Editing a minibinder against a Micrococcales thioesterase

The target is a thioesterase from Micrococcales: MAEYPAYVCTPEVRWSDQDLLGHVNNARVITLIEEARIRWLREAWDRTDVRDRPTLVAGMELNYRRPVVYGPQLSVELGVGRVGRSSYTITCRGIQDGRVAFDGLTVMVMVDAETGEPTALSERERDLLGRYGSFDPEDPTRLD

The starting binder is: MSWYQKTREKYKDDPDAAFDKQMGAIFGAEELEEIKDDPVTVRAIIPGFEAFGVDVSRLRALLS

This is the structural model for those sequences.
Amino acid sequence: MAEYPAYVCTPEVRWSDQDLLGHVNNARVITLIEEARIRWLREAWDRTDVRDRPTLVAGMELNYRRPVVYGPQLSVELGVGRVGRSSYTITCRGIQDGRVAFDGLTVMVMVDAETGEPTALSERERDLLGRYGSFDPEDPTRLD
Amino acid sequence: MSWYQKTREKYKDDPDAAFDKQMGAIFGAEELEEIKDDPVTVRAIIPGFEAFGVDVSRLRALLS
């Protein structure tokens, strides 16, 4: 069983993040997810220097369920899906006013900085990732 | 030349071997088999892998 069901943080949504329709711009949502991921790395992972273990984003999928708006607190949940040899999937969802506003995944690959060759996850990294669960991918909008 | 392009060149006469080497290095054999039945993940990685120089035709075929 996972030690933690997810990593949760509350990045700030600024009034200026909204577009003319009064919704947080979709590109800004991607950056909010990135901020959550960086906080997770700082709080949970034993790495403090990104240059020691470089990663690439191999892909991302994001589903916009409801608009994100300024005012209500946004909670971002990050979970761990698949863990491969050199890759791991981070699942995400954003929750505002008790409802899922967005959900998705990001595939990360550990790489050699000079060659781009995939480099295996260390045993410690696998152990850390294994402590985290994720929401049910078959029902991402269910909160209970 | 990237590692992905070098692998593709090395196995140009056996594109299935090239694909298997690339995907095996990234995912490992066990996770690779599970990904074949995960169209969300496959769809998510195609654009990035194509930019890396991977021949994504087999990944695209999994979505059709």

All structures and outcomes described here are computed predictions, and none has been measured.

Problem: The binder's Ala25, in helix 2, rests against target Pro118 and hydrogen bonds through its backbone to target Arg85 and Ser86. What does A25N do?

Solution: The predicted effect is strongly negative, and no reliable pose emerges. The larger, polar asparagine may not fit where a methyl group meets the proline. The parent sequence, meaning the best design so far, stays unchanged.

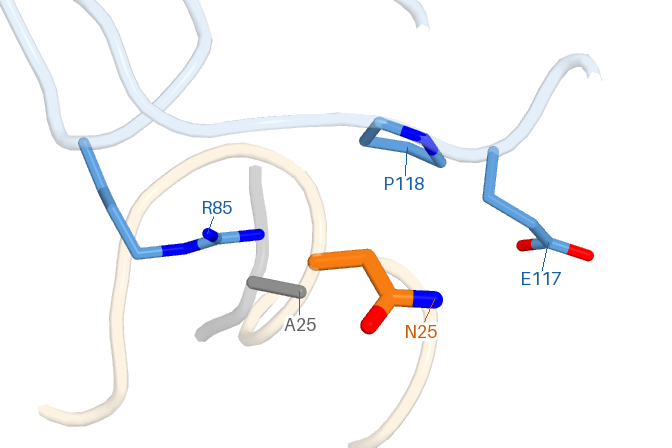
A25N near target Arg85, Glu117 and Pro118, with the old side chain gray, the new one orange and target residues blue. Throughout, dashed lines are the polar contacts of just the one model drawn; the text follows the consensus of the predictions, so the two can differ.

Problem: Binder Gly24, also in helix 2, only grazes target Arg85. How does G24D fare?

Solution: It outperforms the parent sequence in silico and is carried forward. The aspartate forms a salt bridge and a backbone hydrogen bond with target Arg85, so the gain probably comes from pairing opposite charges.

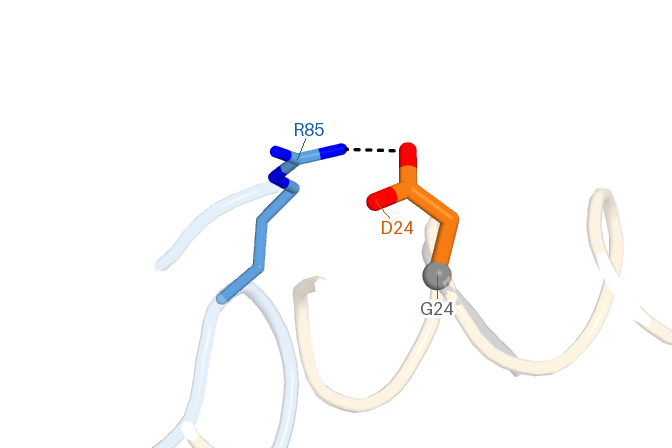
G24D beside target Arg85.

Problem: In the parent sequence, Phe52 of helix 4 lies against target Ala58. What follows from F52M?

Solution: The predicted effect is positive, and the edit is kept. Methionine contacts target Leu56 instead. Its flexible, nonpolar chain may settle onto this hydrophobic strand more easily than a rigid ring.

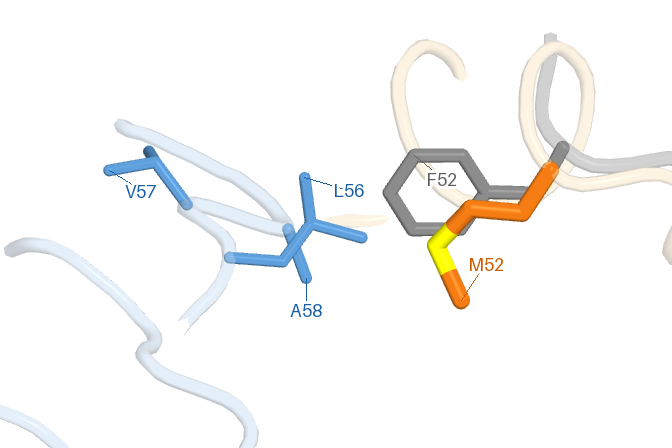
F52M with target Leu56, Val57 and Ala58.

Problem: Binder Glu31, in helix 3, touches target Arg82, Val83 and Gly84 and forms a salt bridge with the arginine. E31D keeps the charge on a shorter chain. Does length matter?

Solution: The variant underperforms in silico and is dropped. Aspartate still touches target Arg82 and hydrogen bonds to the backbone of target Gly84, but the salt bridge disappears, probably for lack of reach. Binder Asp38 also loses its packing against that arginine, although binder Arg43 gains a salt bridge to target Glu61.

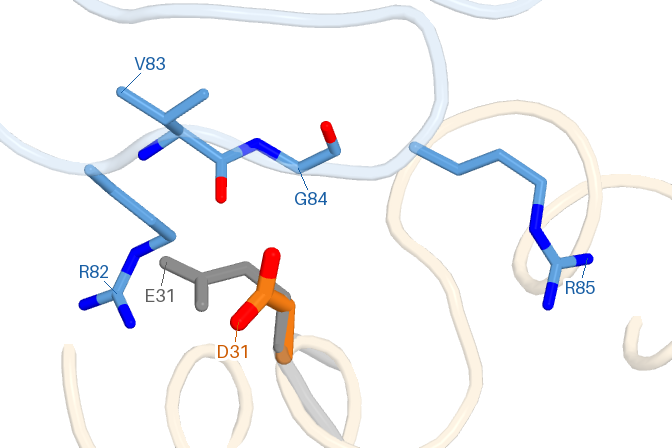
E31D with target Arg82, Val83, Gly84 and Arg85.

Problem: In helix 1, binder Tyr4 leans on target Pro118 and hydrogen bonds to the backbone of target Gly116. What happens with Y4R?

Solution: It underperforms by a wide margin in silico and is discarded. The binder can no longer be placed with confidence. Aromatic rings pack well against proline, and a flexible, charged chain is likely a poor substitute.

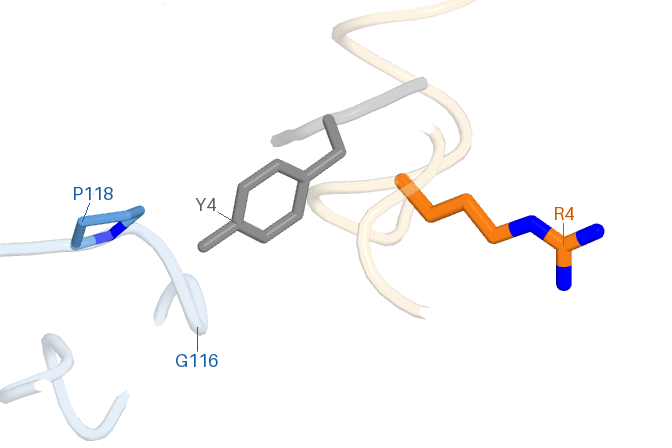
Y4R near target Gly116 and Pro118.

Problem: Binder Phe49, in helix 4, covers target Ala58. How does F49E compare?

Solution: The predicted effect is large and negative, so phenylalanine stays. No dependable pose is found, plausibly because a carboxylate is costly to bury against a nonpolar patch.

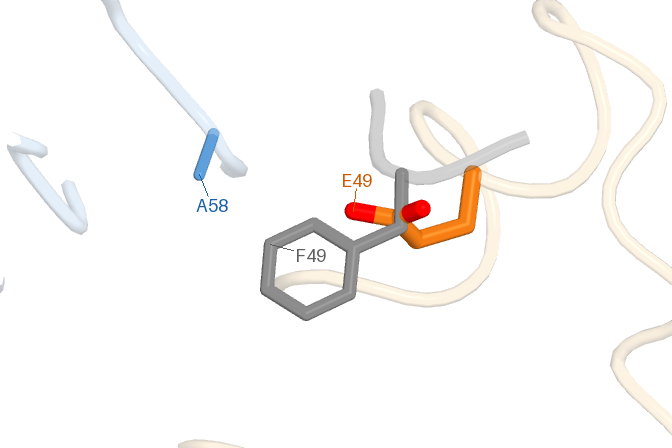
F49E beside target Ala58.

Problem: This trial returns to binder Tyr4 and its contacts with target Gly116 and Pro118. What does the acidic edit Y4E bring?

Solution: The design falls far below the parent sequence in silico and is set aside. Glutamate makes no lasting target contact, though binder Ile26 gains a backbone hydrogen bond with target Arg85. With both charges faring badly, the missing ring is the likelier cause.

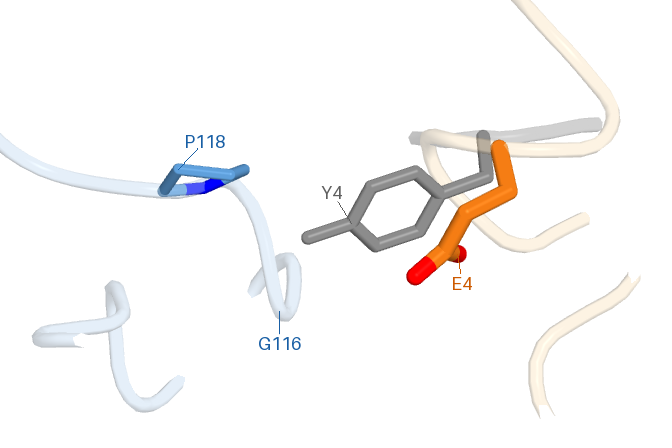
Y4E near target Gly116 and Pro118.

Problem: Binder Ile35, in helix 3, sits against target Arg82. What is the effect of I35E, which puts an acid there?

Solution: It is strongly negative in the prediction, leaving no trustworthy pose, and isoleucine is retained. This position may need to cover the arginine's hydrocarbon stem, while binder Glu31, Glu34 and Asp38 already supply negative charge.

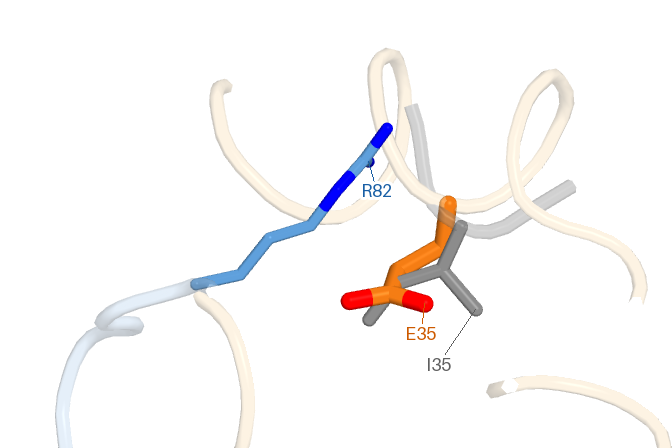
I35E beside target Arg82.

Problem: Binder Phe27, in helix 2, lies on target Ser87 and shares a backbone hydrogen bond with target Arg85. Where does F27D lead?

Solution: The variant underperforms heavily in silico and is not kept. Its placement on the target becomes uncertain, suggesting that a small, charged group cannot replace the ring's packing.

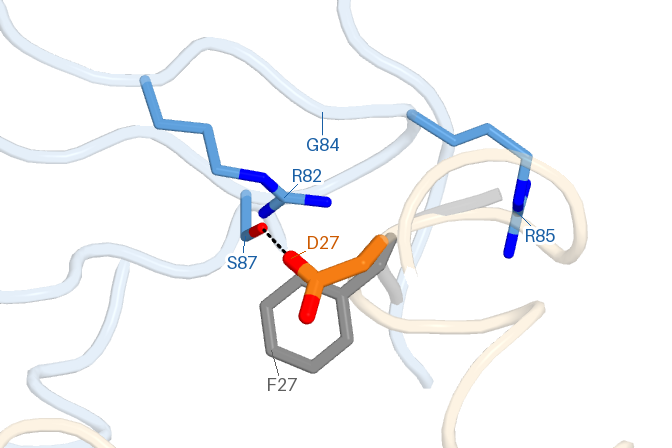
F27D with target Arg82, Gly84, Arg85 and Ser87.

Problem: Binder Tyr4 hydrogen bonds to target Gly116 and rests on target Pro118. What if Y4F removes just its hydroxyl?

Solution: This design outperforms in silico and becomes the parent sequence. Phenylalanine keeps the proline contact without the hydrogen bond, and binder Arg43 gains a salt bridge to target Glu61. Together, the edits at this position suggest that the ring is what counts.

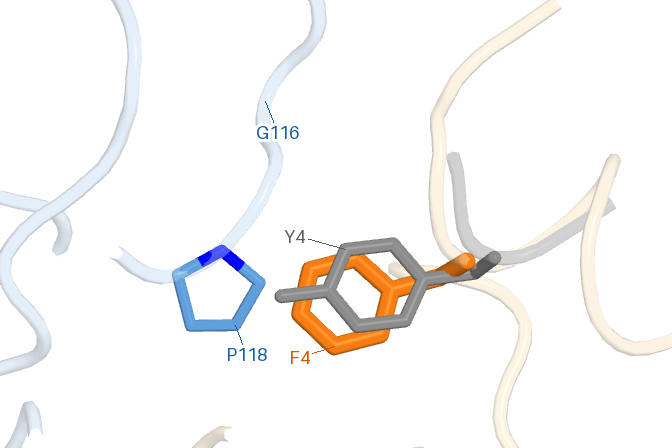
Y4F near target Gly116 and Pro118.

Problem: Binder Ile45, in helix 4, meets Val107 on a target strand. How does the larger hydrophobic side chain of I45F do?

Solution: The predicted effect is sharply negative, and the edit is dropped. The ring still touches target Val107, and binder Glu31 picks up target Val83. However, binder Ile26 and Phe27 lose their packing on target Val109 and Ser87, respectively, and binder Ala44 loses its backbone hydrogen bond with target Met60. The extra bulk seems to pry the surfaces apart.

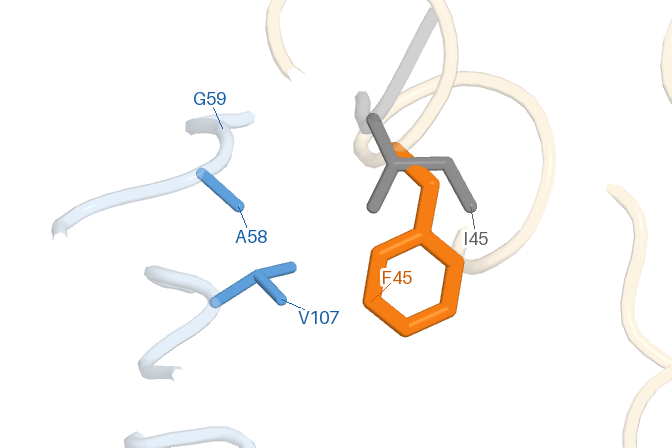
I45F with target Ala58, Gly59 and Val107.

Problem: Asp38, in a binder loop, packs against target Arg82 and forms a salt bridge with it, while binder Ile45 touches target Val107. What do D38E and I45T do together?

Solution: The pair greatly underperforms in silico, with no reliable pose, and neither edit is kept. Threonine may offer too little hydrophobic surface, or glutamate may misplace the charge, but the trial cannot separate the two.

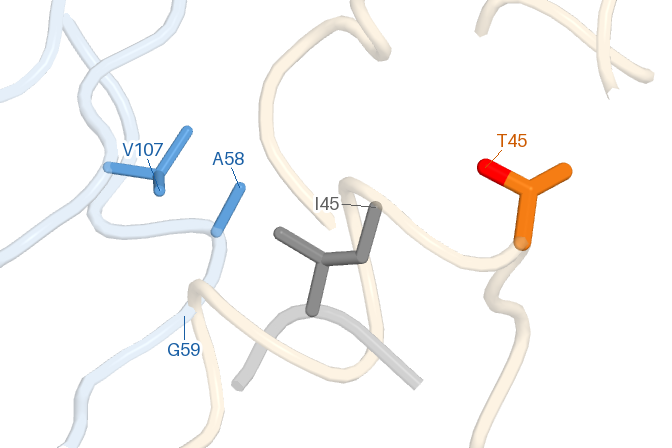
I45T, with the variant laid onto the earlier design's pose, near target Ala58, Gly59 and Val107.

Problem: F27H puts a different ring in place of binder Phe27, which contacts target Ser87 and the backbone of target Arg85. What is the result?

Solution: A large negative effect is predicted, so the parent sequence stands. The backbone hydrogen bond survives, but the packing on target Ser87 goes. Histidine is probably too small and polar for this spot.

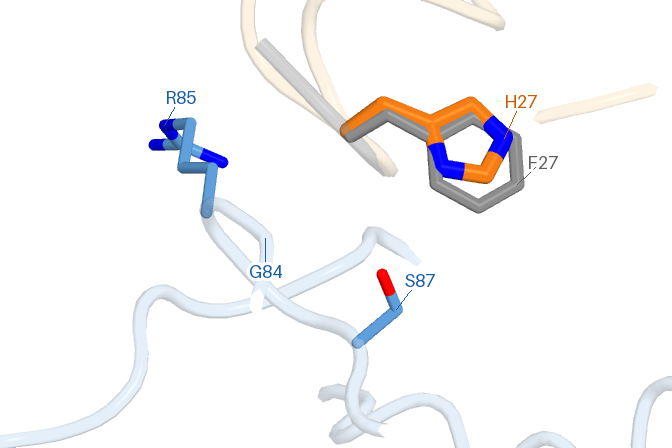
F27H with target Gly84, Arg85 and Ser87.

Problem: Binder Glu34, in helix 3, forms a salt bridge with target Arg82. What happens when E34M removes its charge?

Solution: Performance in silico is about unchanged, and the edit is not adopted. Methionine only brushes the arginine, which suggests that this particular salt bridge is dispensable. Binder Glu31 also gains contact with target Val83.

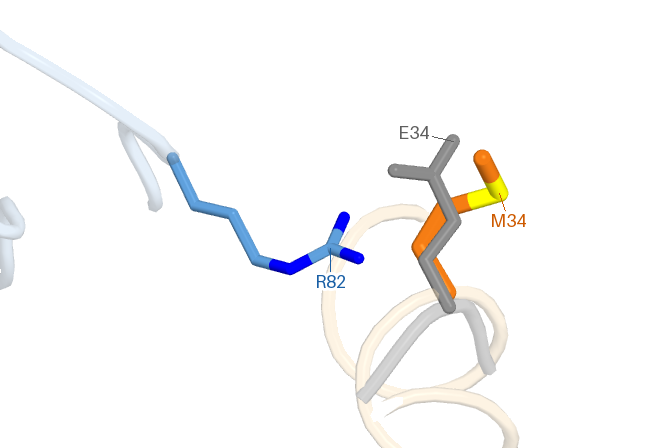
E34M beside target Arg82.

Problem: In helix 3, binder Leu32 has no persistent target contact, and binder Glu34 pairs with target Arg82. How do L32F and E34N fare together?

Solution: Their predicted effect is positive, and both enter the parent sequence. Phenylalanine makes no lasting target contact either, asparagine hardly reaches the arginine, and binder Arg43 loses its salt bridge to target Glu61. These contacts do not explain the gain, and neither edit can be credited alone.

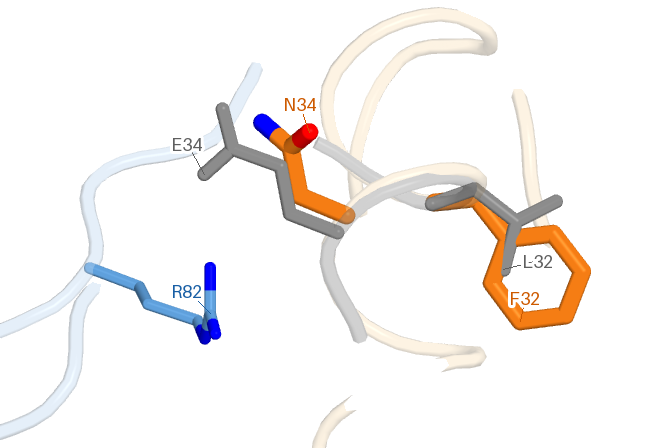
L32F and E34N with target Arg82.

Problem: Binder Phe27 contacts target Arg85 and Ser87, while binder Val40, in helix 4, skims target Glu61 and Leu105. What comes of combining F27S and V40R?

Solution: The combination underperforms severely in silico and is discarded. Serine keeps the backbone hydrogen bond but loses the packing on target Ser87. The new arginine forms salt bridges with target Glu61 and Asp103, yet lies near the like charge of target Arg65. Binder Asn34 gains a backbone hydrogen bond to target Arg82. Losing the ring would fit the earlier trials as a cause, though either edit could contribute.

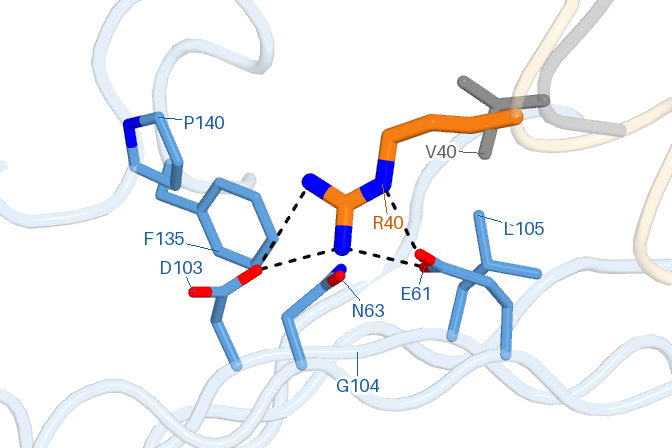
V40R among target residues including Glu61, Asn63, Asp103 and Leu105.

Problem: Binder Ile35 rests against target Arg82. What does the much larger side chain of I35W do?

Solution: The predicted effect is negative, and isoleucine stays. Tryptophan touches target Arg82, Tyr88 and Val107, and binder Ala25 gains a backbone hydrogen bond to target Arg85. But binder Asp24 loses its salt bridge, and binder Glu31 and Asp38 no longer pack against target Arg82. The bulky ring may win its contacts by displacing others.

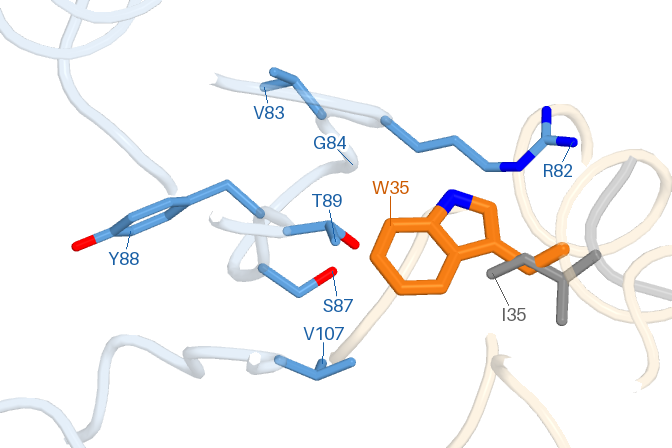
I35W among target residues including Arg82, Tyr88 and Val107.

The best design overall carries Y4F, G24D, L32F, E34N and F52M. It far outperforms the starting binder in silico, and its interface is predicted with confidence.

Its sequence is: MSWFQKTREKYKDDPDAAFDKQMDAIFGAEEFENIKDDPVTVRAIIPGFEAMGVDVSRLRALLS

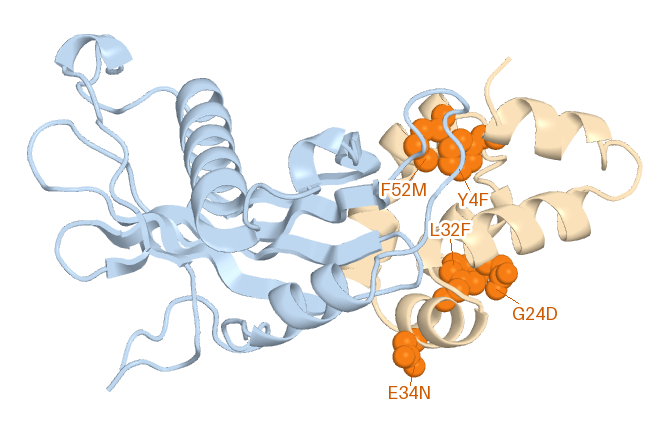
The final complex, with the target pale blue, the binder pale orange and side chains that differ from the start as orange spheres.

The predictions favor a binder that holds the target's loops with close packing and backbone hydrogen bonds. Binder Trp3, an aromatic ring at position 4 and a small Ala25 gather around target Pro118. Binder Ile26 and Phe27 pair with the target backbone from Arg85 to Ser87, with phenylalanine preferred over every polar replacement tried. Along the target's strands, the favored side chains are nonpolar: binder Ala44, Ile45, Phe49 and Met52 meet target Met60, Val107, Ala58 and Leu56, respectively.

Negative charge is favored at particular places: binder Asp24 faces target Arg85, and binder Glu31 and Asp38 join the nonpolar Ile35 around target Arg82. Binder position 34 needs no acid. The predictions argue against shortening binder Glu31, placing charge at binder positions 4, 27, 35 or 49, and swapping binder Ile35 or Ile45 for a bulky aromatic residue.